# Designing a nanobody against 2-deoxy-D-gluconate 3-dehydrogenase

This site on 2-deoxy-D-gluconate 3-dehydrogenase mixes oily and charged chemistry. Its helices and loops present leucine, methionine and tryptophan alongside arginines and glutamates, so a binder must cover nonpolar surface while accommodating charges of both signs. All structures and changes in binding described here are predictions, not measurements.

Target sequence: MVPRRRGKIINFCSLLTFQGGLTVPAYAAAKGALGQLTKALSNEWSSANVQVNGIVPGYIATDMNERLLADPVRLRQISERIPAGRWGAPRDFAGPAVFLASAASQYVCGELLVVDGGWMGR

Starting nanobody: QVQLVETGGGLVQPGGSLRLSCTASGFDFEYNFMTWYRQAPGKQRELVAVIGLSDSAKNYTDSVRGRFTISRDNTKNMVYLQMNSLKPEDTAVYYCNVVTNRSWGQGTQVTVSS

Structure prediction before any mutation:
């Protein structure tokens, strides 16, 4: 009997995987590299039934943000520009994570799934 | 659509306390930041406090820090502002809002008079 290989790897990326940002070039480069690593590992491991994908979160209303809550001009600017009309919450990532971790995503390989309330599509 | 109803204002002496309440509807309350603003006569509306999705993420403008406390009840779709040690300069119409909304409710008048 041959054991069946099965694996799911989900990398948490950043909007900076696709966008350069300001004042954070080393962080942007590292996040760009994580996007490429997701694809490279998918290329290496997909035939072994290991799916490697990534989630790219938008602006999430969590503890991120003592600095941002202290900057009400910036907070308003960001909040007004999210097409979904709200910030993301941790619960918004439960479905995407379950999907990418489950048998429902067996043909999803090397994908960077953007979960950002439409931010990047503006 | 978005509806915001502020209550709890009134006339109070300096050093007194008031608790403002805001009933919110027409949006997904539990996934939105909530705010309190105020507008004194002849002045622009200014931020007073902001709260994240839970009581663990709050901030205040400097002039009210230590005296005012923002809180929320996600089961009732309500946000509150506990105002202690009130001063005459706190006299204003107080408004709650969700950070993504550009429209305002009627507000509630707070008057601190010596």

Numbering runs sequentially along each chain rather than following an antibody scheme. Each step edits the parent, the best design so far.

1. T100K, in CDR3, reduces predicted binding. The threonine lies against target S79 and G85 and hydrogen-bonds to the G85 backbone. With lysine the complex cannot be modelled reliably, so the cause is unclear. The starting design remains the parent.

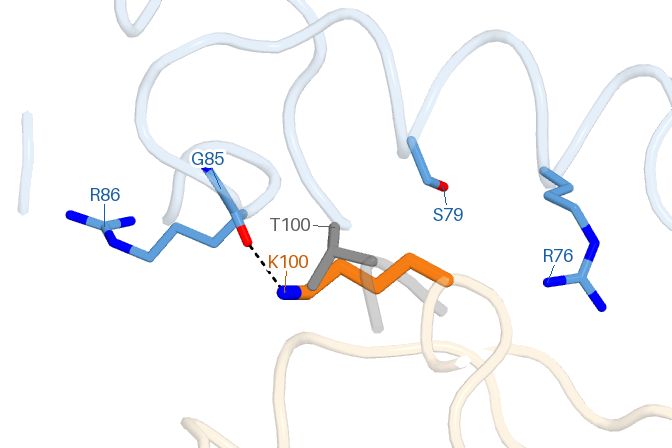
T100K near target R76, S79, G85 and R86, with the old side chain gray, the new one orange and target residues blue. The close-ups each come from a single predicted structure, whose polar contacts are dashed; the discussion ignores those that don't recur across predictions.

2. Y31W+L53F+T100K is expected to enhance affinity and becomes the parent. In CDR1, Y31 touches target A89 and R91; tryptophan gives up a hydrogen bond to R91 but also reaches A61, R86 and P90, and its backbone hydrogen-bonds to that of W87. In CDR2, F53 extends the leucine's contact with target A61 to M64 and W87. K100 keeps the G85 hydrogen bond and lies along target S79 and E80. Binder D28 gains a salt bridge to R86, and binder N32 a hydrogen bond to the G85 backbone. The larger rings plausibly cover more nonpolar surface, but neither is tested alone.

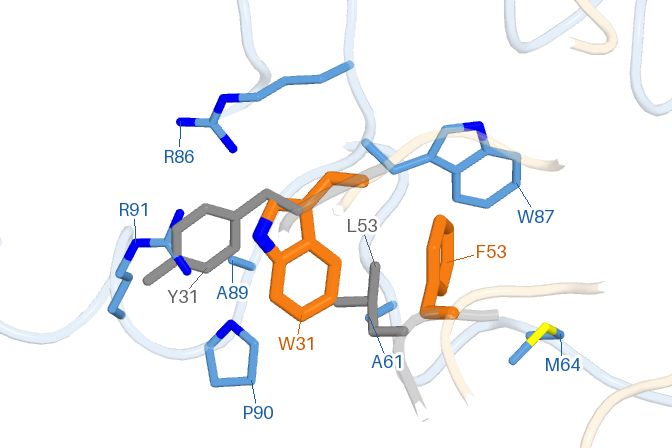
Y31W and L53F among target A61, M64, R86, W87, A89, P90 and R91.

3. With R102I, in CDR3, the modelled interaction gets weaker, and the edit is dropped. The arginine forms a salt bridge with target E80 while resting against the like-charged R76. Isoleucine only grazes R76. Losing the bridge apparently costs more than removing any repulsion saves.

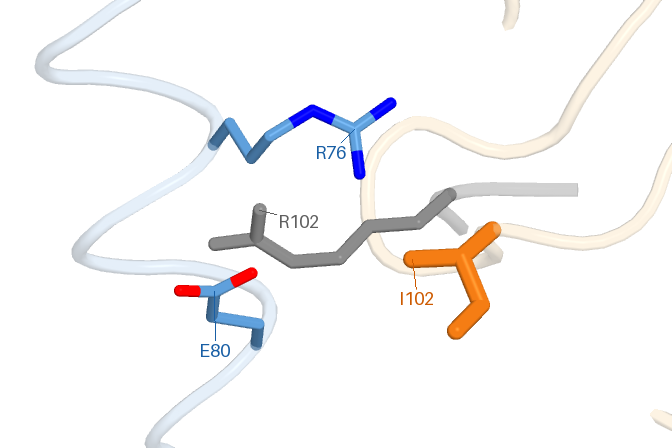
R102I beside target R76 and E80.

4. F33T+K58N+R102G scores far below the parent. F33, in CDR1, covers target M64, L69, L75 and W87, whereas K58, in CDR2, only brushes L69. The edits remove both an aromatic ring and the charge that pairs with E80, but no dependable pose emerges to apportion the loss.

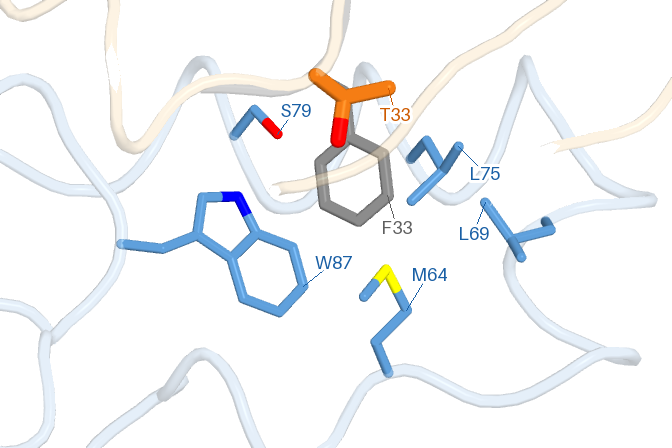
F33T laid onto the parent's pose, with target M64, L69, L75, S79 and W87.

5. G52S+F53M+A57P, all in CDR2, sharply reduces predicted binding. In the parent, G52 skims target M64 and L69, F53 meets A61, M64 and W87, and A57 touches M64. The variant's placement is uncertain. Replacing a glycine and adding a proline could distort the loop, though losing the ring may matter too.

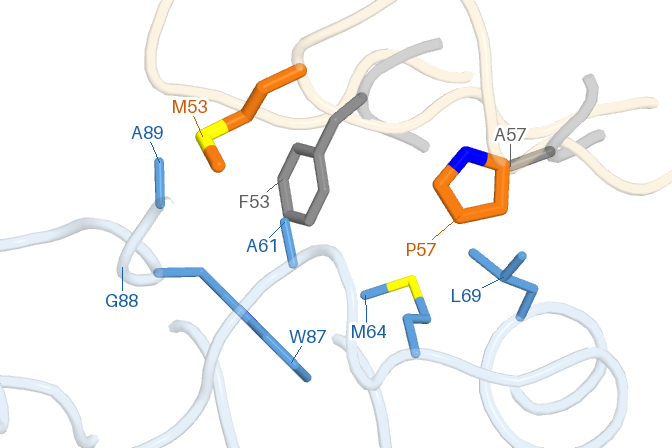
F53M and A57P near target A61, M64, L69 and W87.

6. A57L improves predicted binding and is carried forward. Alanine reaches only target M64, while leucine lies against E66 and L69. The longer hydrocarbon side chain probably lets CDR2 cover more of this partly oily surface.

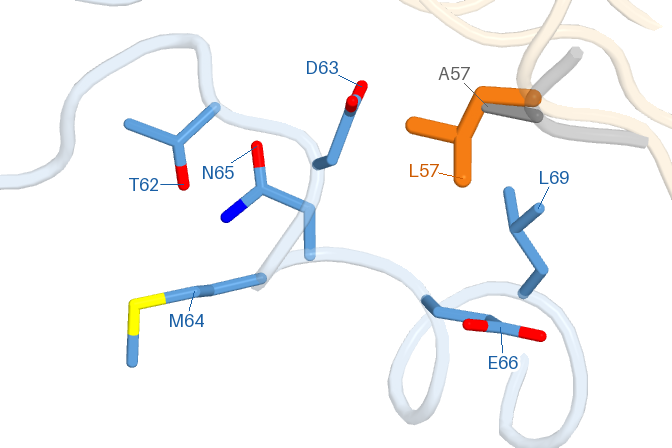
A57L beside target M64, N65, E66 and L69.

7. E30D+F53L+K100R is expected to reduce affinity greatly and is discarded. In the parent, E30 of CDR1 has only a glancing contact with target R91, F53 rests on A61 and W87, and K100 meets S79, E80 and G85. Although the edits preserve charge, they change shape and reach. Without a trustworthy model, none can be singled out.

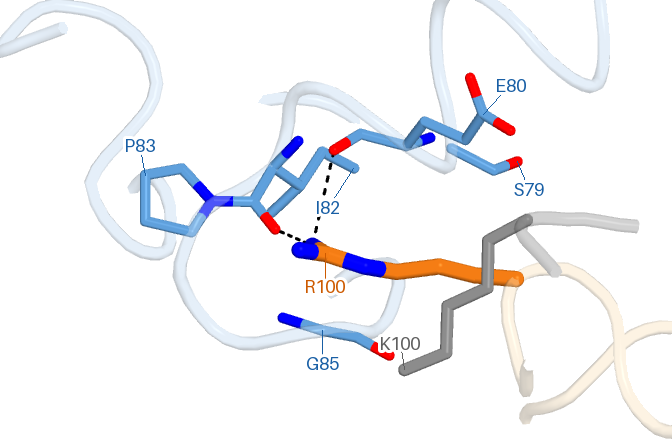
K100R near target S79, E80, P83 and G85.

8. F33Y scores below the parent. Both rings contact target L69, L75 and W87, but tyrosine loses the phenylalanine's contact with N65. Its hydroxyl may be awkward to accommodate among these nonpolar neighbours.

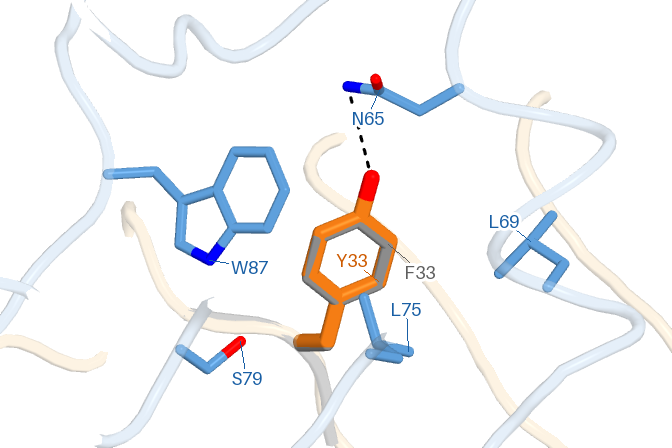
F33Y among target N65, L69, L75 and W87.

9. V50W, in CDR2, makes the modelled interaction much weaker and is not kept. Valine sits against target L69, and tryptophan yields no convincing pose. The indole is probably too large for the space.

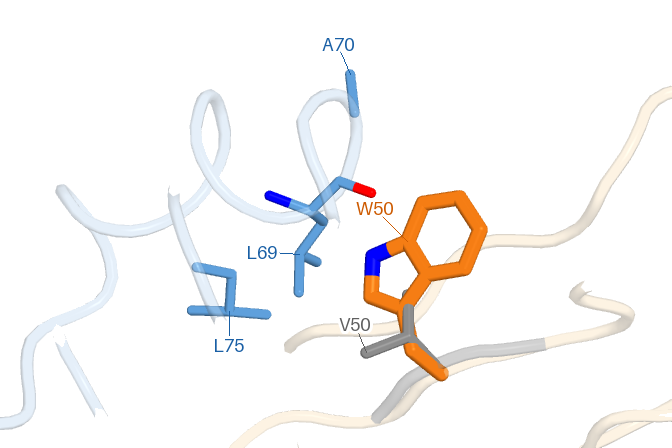
V50W laid onto the parent's pose, near target L69, A70 and L75.

10. With F33P, predicted binding is greatly improved, giving a new parent. Phenylalanine contacts target N65, L69, L75 and W87; proline contacts M64 and L75. Binder F53 now reaches M64 too, and binder L57 shifts from L69 to M64 and N65. Lost contacts would hardly explain a gain, but the compact ring may let CDR2 settle around the methionine while also restraining CDR1.

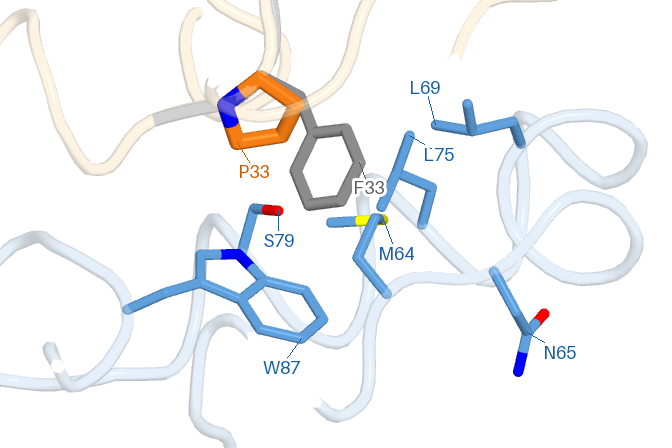
F33P among target M64, N65, L69, L75 and W87.

11. F53Y+V99K+N101K scores far below the parent. F53 lies on target A61, M64 and W87. In CDR3, V99 meets target L75 and R76, while N101 has no persistent contact. A hydroxyl in the nonpolar patch or a lysine beside R76 could each be costly, but the pose is too uncertain to tell.

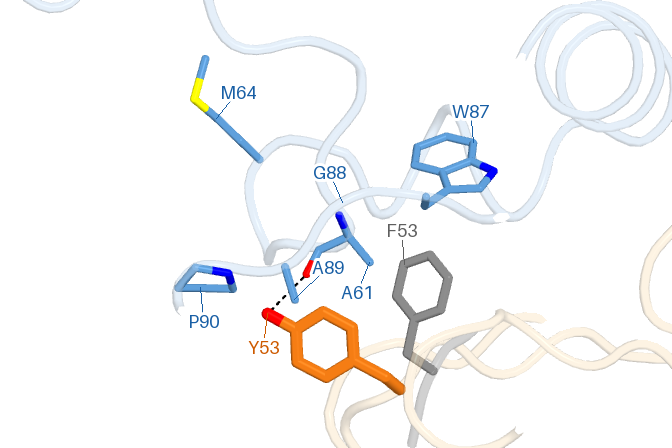
F53Y near target A61, M64, W87 and A89.

12. I51F+L57S+R102G reduces predicted binding and is set aside. CDR2 position 51 makes no lasting target contact with either side chain. Serine only brushes target M64 and L69, where leucine sits against M64 and N65, and glycine gives up the E80 salt bridge. Binder P33 gains contact with W87, and binder N59 hydrogen-bonds to the L69 backbone, but these apparently do not compensate.

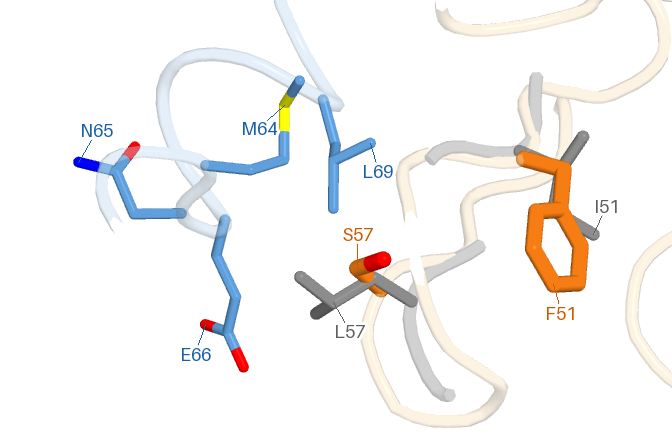
L57S and I51F, with target M64, N65, E66 and L69.

13. P33T is expected to reduce affinity sharply, so proline stays. Its contacts with target M64 and L75 give way to an unresolved pose. Smallness alone seems insufficient here; proline's nonpolar ring or its constraint on the backbone may be what counts.

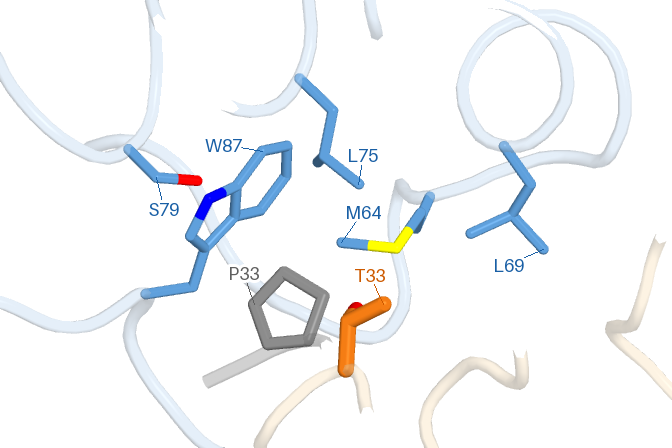
P33T near target M64, L69, L75 and W87.

14. R102K leaves predicted binding essentially unchanged, and the parent is retained. Like arginine, lysine lies against target R76 and forms the salt bridge to E80. Taken with R102I, this suggests that a long, positive side chain matters more than arginine specifically.

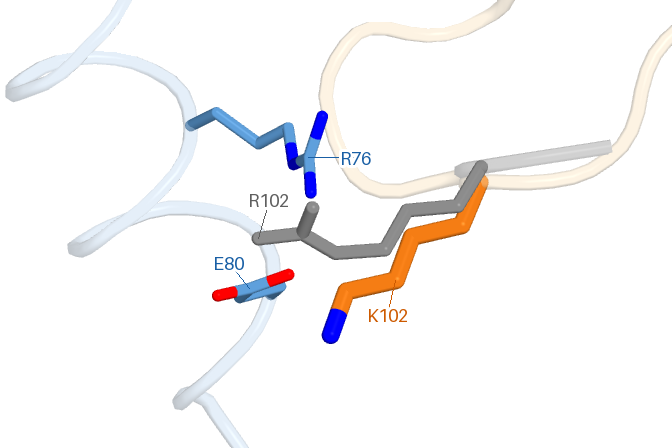
R102K beside target R76 and E80.

15. D28T, in CDR1, scores about level with the parent and is not adopted. Threonine keeps the contact with target R86 but loses the salt bridge. That pairing appears to contribute little, perhaps because water competes for both charges.

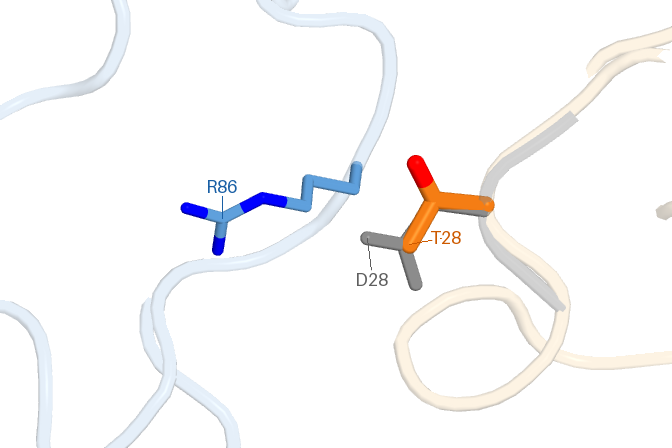
D28T beside target R86.

16. With D28H+L57Y+R102A, the modelled interaction gets much weaker. Histidine touches target R86 without a salt bridge, and alanine forfeits the bridge to E80. Tyrosine leaves target M64 and N65 for D63 and L69, hydrogen-bonding to the A70 backbone, while binder P33 also loses M64. Given step 15, the losses at M64 and E80 seem likelier causes than the loss at R86.

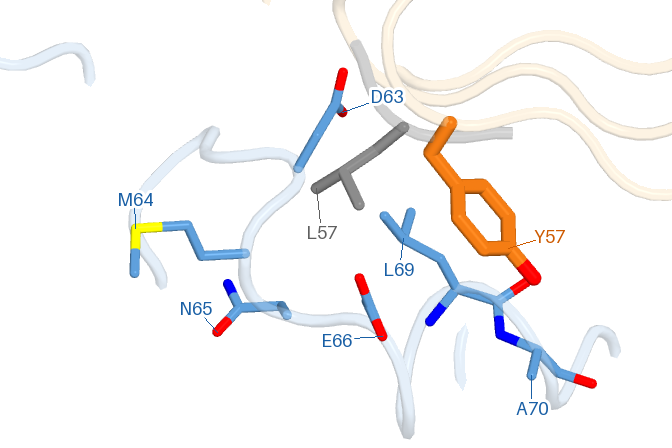
L57Y among target D63, M64, N65, L69 and A70.

The best design is the parent established in step 10, carrying Y31W+F33P+L53F+A57L+T100K. It scores far above the starting nanobody, and its interface is modelled with confidence.

Final nanobody: QVQLVETGGGLVQPGGSLRLSCTASGFDFEWNPMTWYRQAPGKQRELVAVIGFSDSLKNYTDSVRGRFTISRDNTKNMVYLQMNSLKPEDTAVYYCNVVKNRSWGQGTQVTVSS

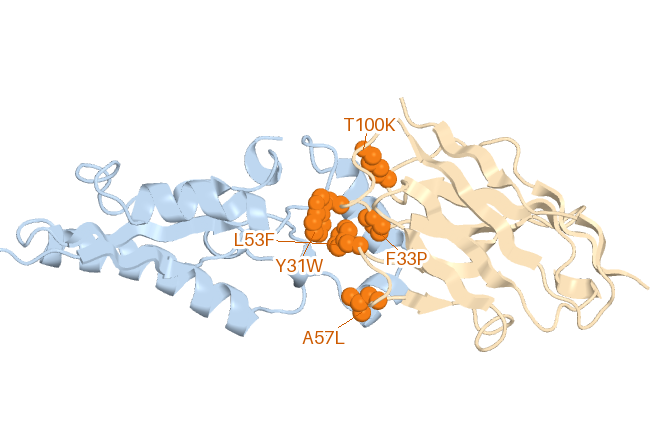
The final complex, with the target pale blue, the binder pale orange and side chains that differ from the start as orange spheres.

The predictions favor a close nonpolar fit around target M64, made by proline at binder position 33, phenylalanine at 53 and leucine at 57. Modest aliphatic side chains continue the interface: binder L47 on P72, V50 on L69 and V99 on L75 and R76. Binder W31 spans target A61, R86, A89 and P90, while binder N32 and K100 hydrogen-bond to the G85 backbone. The benefit of W31, F53 and K100 is seen only as a set.

Among the charges, the models favor arginine or lysine at binder position 102, paired with target E80, whereas position 28 tolerates neutral threonine. They argue against tryptophan at 50, tyrosine or threonine at 33, and removing the positive charge at 102.